The binder covers a mostly helical patch on a bacterial DUF1398 domain-containing protein. One target helix offers nonpolar side chains mixed with charged ones, and beside it lie the end of another helix, part of a strand and the C-terminal loop.

Target sequence: MQEKVIRTMQECTDGSDHERISFPEVVMKLTQAGVERYHADLLRAEKIYYLPSGESHRVQAAQIEAVPAMVFTADGVAAAVRAIQTQQIRYREFCERIAQAGCVGYMVSLTGRRAVYYGRSGDSYVEPFPAAA

Starting binder, a 66-residue minibinder: DDWLDRLSADELIRMLDQFFRYFGGSKFPAQVRQFLKKAERAARKKGAGKHPEIARLLRALKKALQ

Structure prediction before any mutation:
């Protein structure tokens, strides 16, 4: 895997955790780098980025404070998504709110143009990219 | 120190062309609109007179931000 692509993955994780870049910016940076999808594990505090080749790379992410709720509440996740999209909150607060709604992780597919948030039970909430709706 | 300002004109053109292929809509939430405003600013710095594709993209960005 090229060092330039790894650097982009690290910049996206670091920039999001420090709230210097937004989700649309991450989407475009990763797409231009050839990333297919990535997974965020809120409990392990990590992201794993995947290339179409099957290659992957792990980046350490910031730890959340909340313990994810036992029950997954899709409406709570959707509300957090609306709040960050309307700039009522930023990424760190977003991660806390989805954890409080029961989210333990999410996958963003750049080829599928959607995010999939999931809970301990496997229950999930699918959020298409804004322009896809 | 915006990553958009560090892109070459060619890189910026390719990124915005990809954006409009991915995001075909015209009603964007505030988070996306802020990104597009940053992209418009970066494109203006490249100069429409120097780059015909930038001029086209500035028109597309203006329309998307209406």
């Amino acid at each position: 895997m090229q060092e330039k692509v790894i650097r982009t993955m690290q910049e996206c994780t670091d920039g999001s955790d420090h709230e210097r870049i937004s989700f649309p910016e991450v989407v475009m940076k990763l797409t231009q780098a050839g990333v297919e999808r990535y997974h965020a594990d809120l409990l392990r505090a990590e992201k794993i980025y995947y290339l179409p080749s099957g290659e992957s790379h792990r980046v350490q992410a910031a730890q959340i404070e909340a313990v994810p709720a036992m029950v997954f509440t899709a409406d709570g996740v959707a509300a957090a998504v609306r709040a960050i999209q309307t700039q009522q909150i930023r990424y760190r607060e977003f991660c806390e709110r989805i954890a409080q709604a029961g989210c333990v992780g999410y996958m963003v597919s750049l080829t599928g143009r959607r995010a999939v948030y999931y809970g301990r039970s496997g229950d999930s909430y699918v959020e298409p990219f804004p322009a896809a709706a | 120190d915006d990553w958009l300002d560090r892109l070459s004109a060619d890189e910026l053109i390719r990124m915005l062309d990809q954006f409009f292929r991915y995001f075909g809509g015209s009603k964007f939430p505030a988070q996306v609109r802020q990104f597009l405003k940053k992209a418009e600013r970066a494109a203006r710095k490249k100069g429409a007179g120097k780059h015909p594709e930038i001029a086209r993209l500035l028109r597309a960005l203006k329309k998307a931000l209406q």

All structures and binding effects described here are computed predictions, not measurements.

In the starting design, our first baseline, binder M15, F19 and F35 gather around target M28. Binder A30 and Q31 make backbone hydrogen bonds to target Q85, and binder K38 forms a salt bridge with target E25. Substitutions always refer to the binder.

If the binder takes on F19D/A30V/F35M, its engagement with the target will likely be severely impaired. The mutant cannot be placed reliably, so only the old contacts can guide us. F19D puts a charge against the greasy target M28, while F35M removes a ring from target P24, E25 and M28. Either could be costly, as could branching at binder position 30.

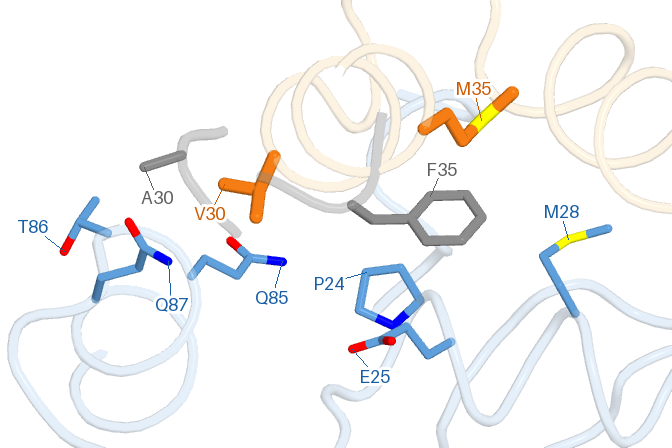
A30V and F35M overlaid on the earlier pose near target P24, M28 and Q85, with old side chains gray, new ones orange and target residues blue. Throughout, dashed lines are the polar contacts of just the one model drawn; the discussion ignores those that don't recur across predictions.

It seems that F19E/A30P/Q31A binds far less strongly than the baseline. Its placement is also uncertain. Again an acid replaces binder F19, while proline removes the backbone NH at position 30 and alanine shortens a side chain that reached target S22 and P24.

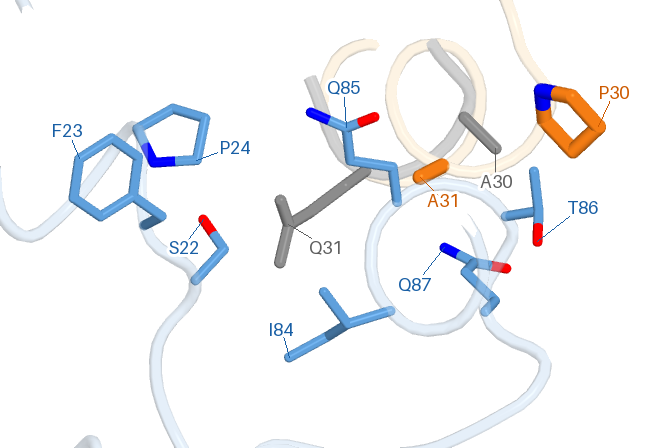
Q31A and A30P near target S22, P24 and Q85.

F28M/A64L: a better binder, by prediction. Binder F28 lay against target A131, but neither new side chain holds a lasting target contact. Elsewhere, binder W3 and Y22 gain contact with target M28, and Y22 hydrogen-bonds to target T31, while a few other contacts lapse. The binder may have settled differently, though neither substitution can be credited alone. Both enter the baseline.

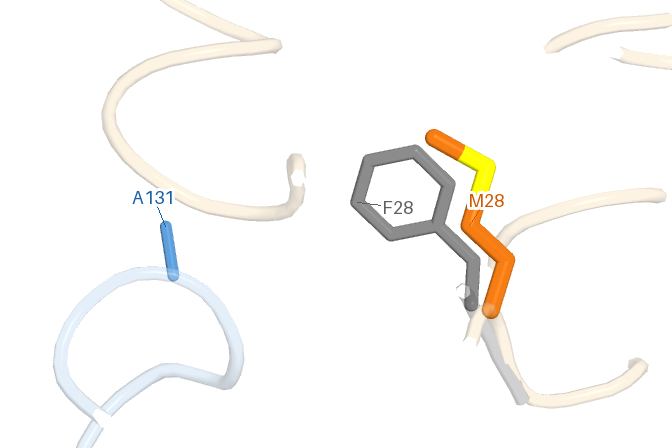
F28M beside target A131.

The E11Q/R21L/F35M mutant will presumably bind far more weakly than this baseline. No dependable binding arrangement emerges. Binder E11 only grazed target Q32, and binder R21 had a hydrogen bond involving backbone with target R113. F35M recurs, hinting that a flexible methionine substitutes poorly for the flat ring.

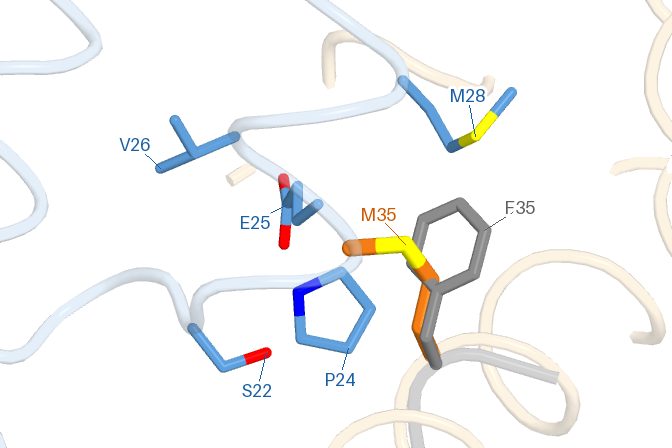
F35M overlaid on the earlier pose near target P24, E25 and M28.

R14Q/Y22L sharply weakens predicted affinity. Binder position 14 has no stable target contact before or after. Leucine at 22 still meets target M28, T31 and R113, but loses the tyrosine's contacts with V27 and F129 and its hydrogen bonds to T31 and A131. Those losses may explain the drop in this setting.

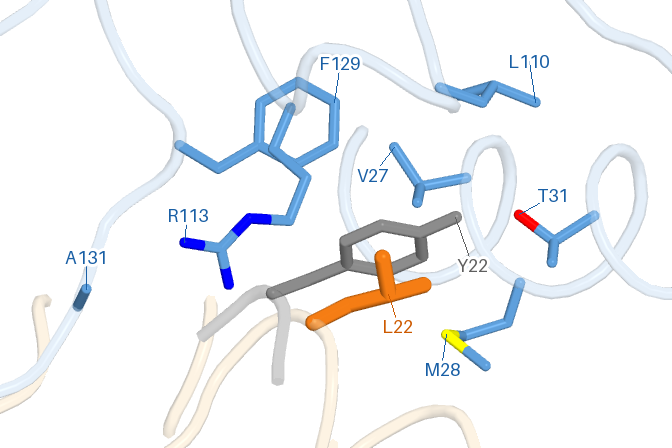
Y22L among target V27, M28, T31, R113, F129 and A131.

With Q18N/Y22L, engagement will likely be greatly impaired. The shorter binder N18 trades target M28 for T31, and binder L22 loses the same contacts as in the previous mutant. Binder F23 again shifts from target F23 toward M28 and F129, apparently without compensating.

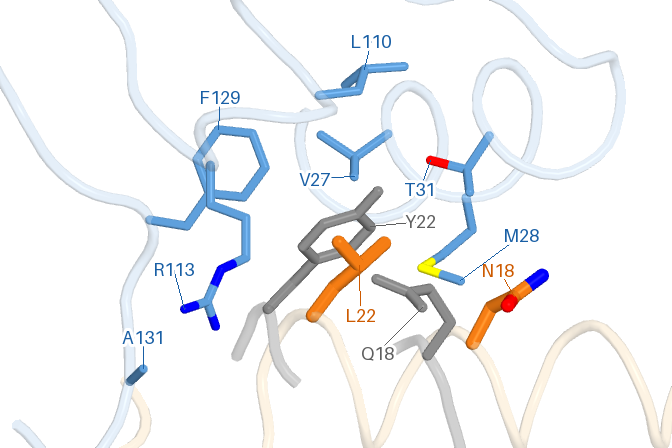
Y22L and Q18N near target M28, T31 and R113.

The Q34K/F35Y mutant appears in the model to bind much less strongly than the baseline. Its position on the target is unresolved. Binder Q34 had hydrogen-bonded to target Q87, and lysine, unlike an amide, can only donate such bonds. Tyrosine keeps the ring at 35 but adds a hydroxyl, which may be hard to accommodate.

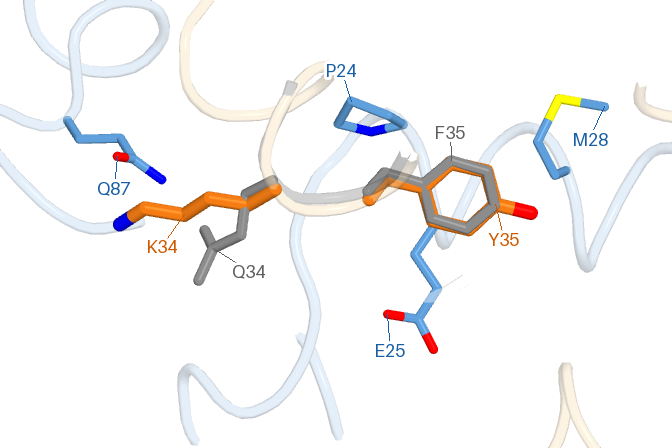
F35Y and Q34K overlaid on the earlier pose near target P24, E25, M28 and Q87.

W3K/R21Y/P29E: a much worse predicted binder. No trustworthy complex is obtained. Binder W3 hydrogen-bonded to target E25 and spread its ring over M28 and K29, a dual role lysine would struggle to fill. The mutant also changes binder R21, beside target R113, and the rigid binder P29, beside Q85.

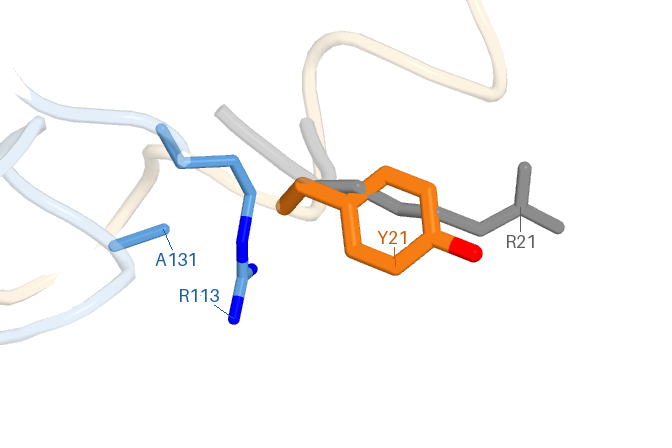
R21Y overlaid on the earlier pose near target R113 and A131.

F19D/Q31I will presumably show far weaker binding than the baseline. The model cannot settle where it sits. Charge again replaces the ring facing target M28, and a branched isoleucine replaces the glutamine lying along target S22, P24 and Q85.

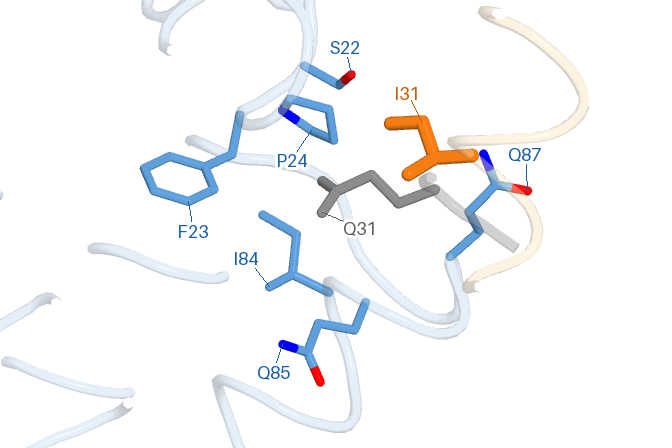
Q31I overlaid on the earlier pose near target S22, P24 and Q85.

Y22L/Q31R greatly lowers computed affinity. The earlier Y22L mutants could still be placed on the target, but this one cannot. That suggests a long, charged arginine fits poorly in the space binder Q31 occupied.

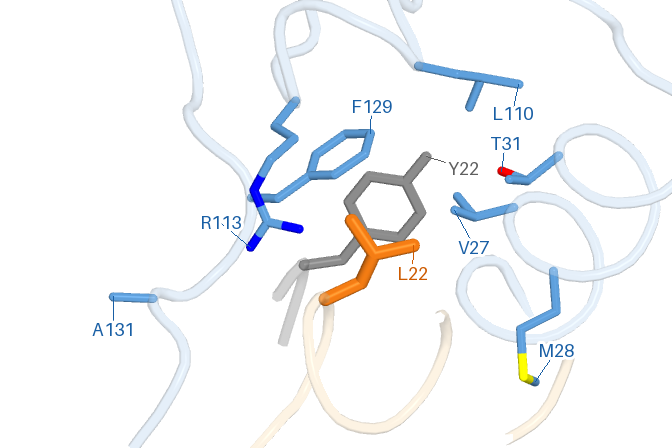
Y22L near target T31, R113 and F129.

If the binder takes on P29E/Q31M/V32Q, engagement will likely suffer badly. There is no reliable geometry to inspect. All three substitutions fall where the binder's loop enters its second helix, facing target Q85 and P24. Losing proline may loosen this turn, and glutamine at 32 adds polar bulk where valine only brushed P24.

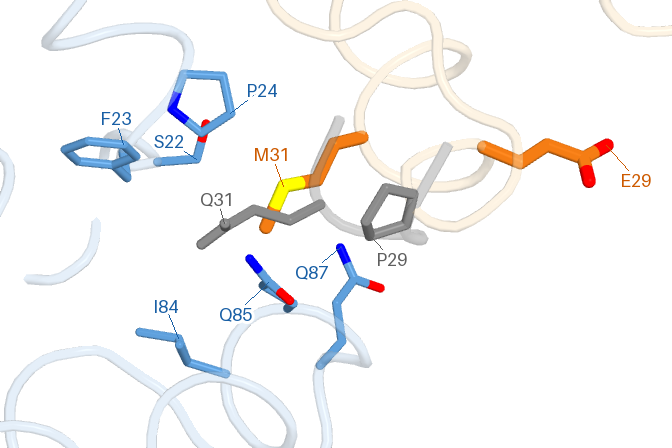
Q31M and P29E near target S22, P24 and Q85.

P29A/Q34R is predicted to bind far less strongly than the baseline. Binder A29 hardly reaches target Q85, and binder R34 skims S22 and Q87 without the former hydrogen bond. Binder A30 and Q31, though unchanged, lose their backbone hydrogen bonds to Q85. A side-chain change can thus disturb its neighbors' backbone contacts, and small gains elsewhere do not seem to repay the loss.

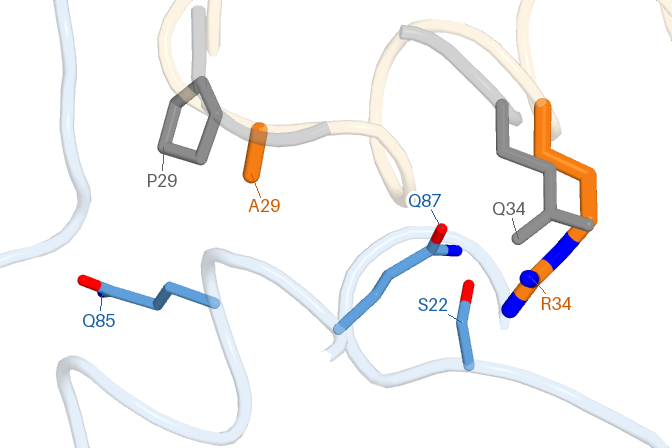
Q34R and P29A near target S22, Q85 and Q87.

E11Y/Q31L: a far worse binder in the prediction. Its docking is uncertain. Tyrosine adds bulk at a binder position on the fringe of target Q32, and leucine removes the amide near target S22 and Q85. Binder Q31 is the likelier suspect, but it is not changed alone.

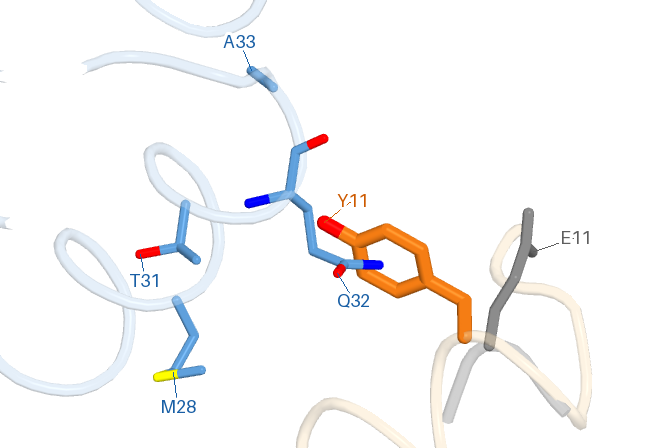
E11Y overlaid on the earlier pose near target M28, T31 and Q32.

The W3H/L7N mutant will presumably bind much more weakly than the baseline. It too lacks a credible placement. Histidine can hydrogen-bond but offers less surface than binder W3 did to target E25, M28 and K29. Binder L7 made only glancing contact with target Q32, though it may also support the binder's fold.

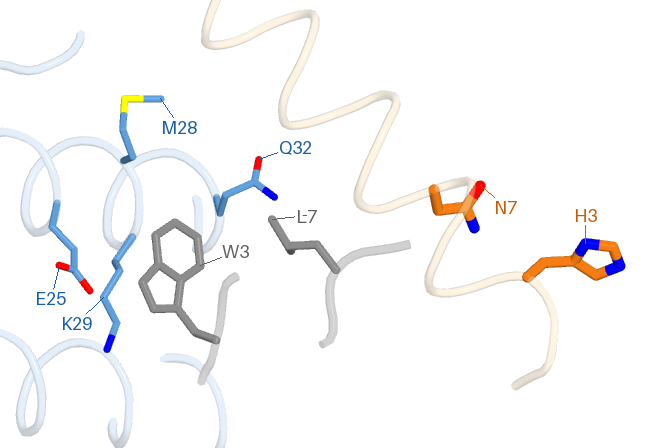
W3H and L7N overlaid on the earlier pose near target E25, M28, K29 and Q32.

R6E/Y22L/V32A improves predicted affinity. This time binder L22 rests against target R113 and F129 and keeps the backbone hydrogen bond to A131, though it leaves V27, M28 and T31. Binder A32 sits against target P24, which valine only brushed, while binder P29 gains P130 and Q31 gains I84. The smaller alanine may let the second helix sit closer.

Binder position 6 has no lasting contact either way, although its arginine lay near target K29 in the starting design, so reversing the charge might help at a distance. The effect of Y22L evidently depends on its companions. All three substitutions join the baseline.

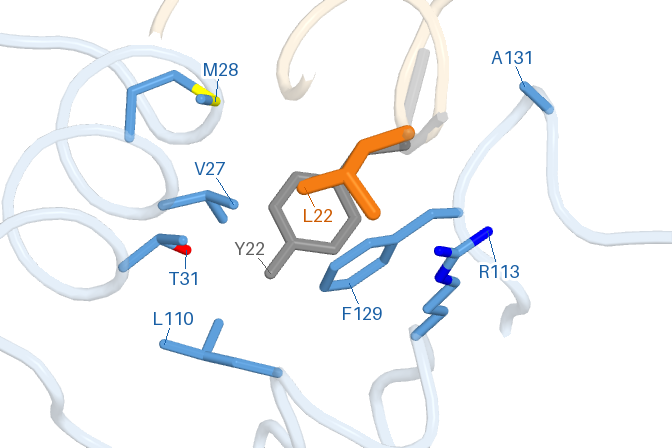
Y22L near target R113, F129 and A131.

With K62I/L65A, engagement will likely be impaired. Both positions lie in the binder's third helix, away from the target before and after, so the contacts do not explain the decline.

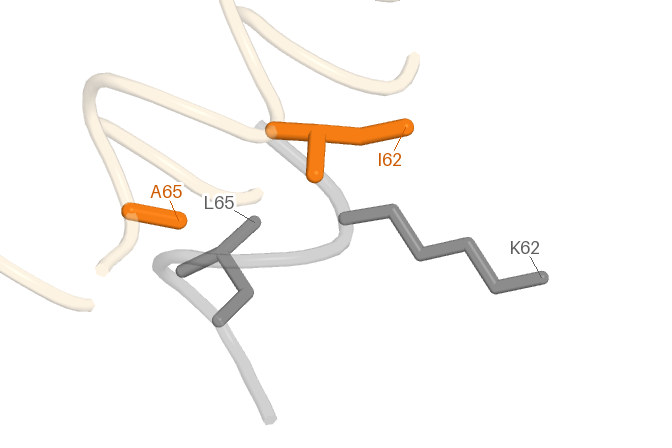
K62I and L65A, with the old binder overlaid on the new pose and no target residue close enough to draw.

The best design therefore carries R6E/Y22L/F28M/V32A/A64L. It is predicted to bind far better than the start, with a confidently modelled interface.

Final sequence: DDWLDELSADELIRMLDQFFRLFGGSKMPAQARQFLKKAERAARKKGAGKHPEIARLLRALKKLLQ

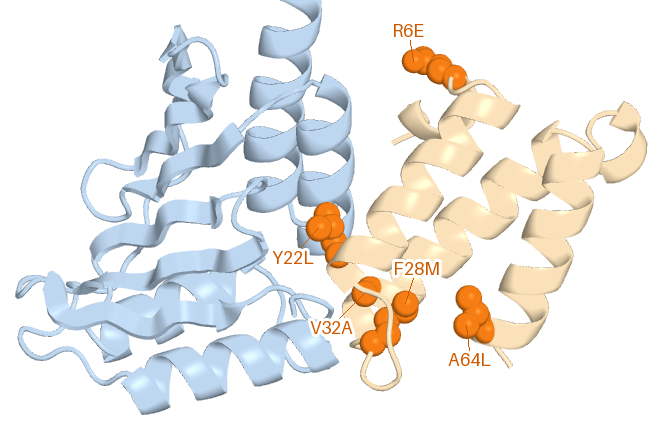
The final complex, with the target pale blue, the binder pale orange and side chains that differ from the start as orange spheres.

The predictions favor nonpolar cover for the target's P24–M28 stretch, supplied by binder W3, M15, F19, F23 and F35, with W3 and K38 also serving as polar partners for target E25. They favor proline at binder 29 and glutamine at 31, with A30 and Q31 hydrogen-bonded through the backbone to target Q85. Leucine at 22, facing target R113 and F129, is favored only alongside E6 and a small alanine at 32.

The predictions argue against acids at binder 19, replacing W3, P29, Q31, Q34 or F35, and assuming the third helix is free to change. Because every substitution came with others, these are preferences inferred from combinations.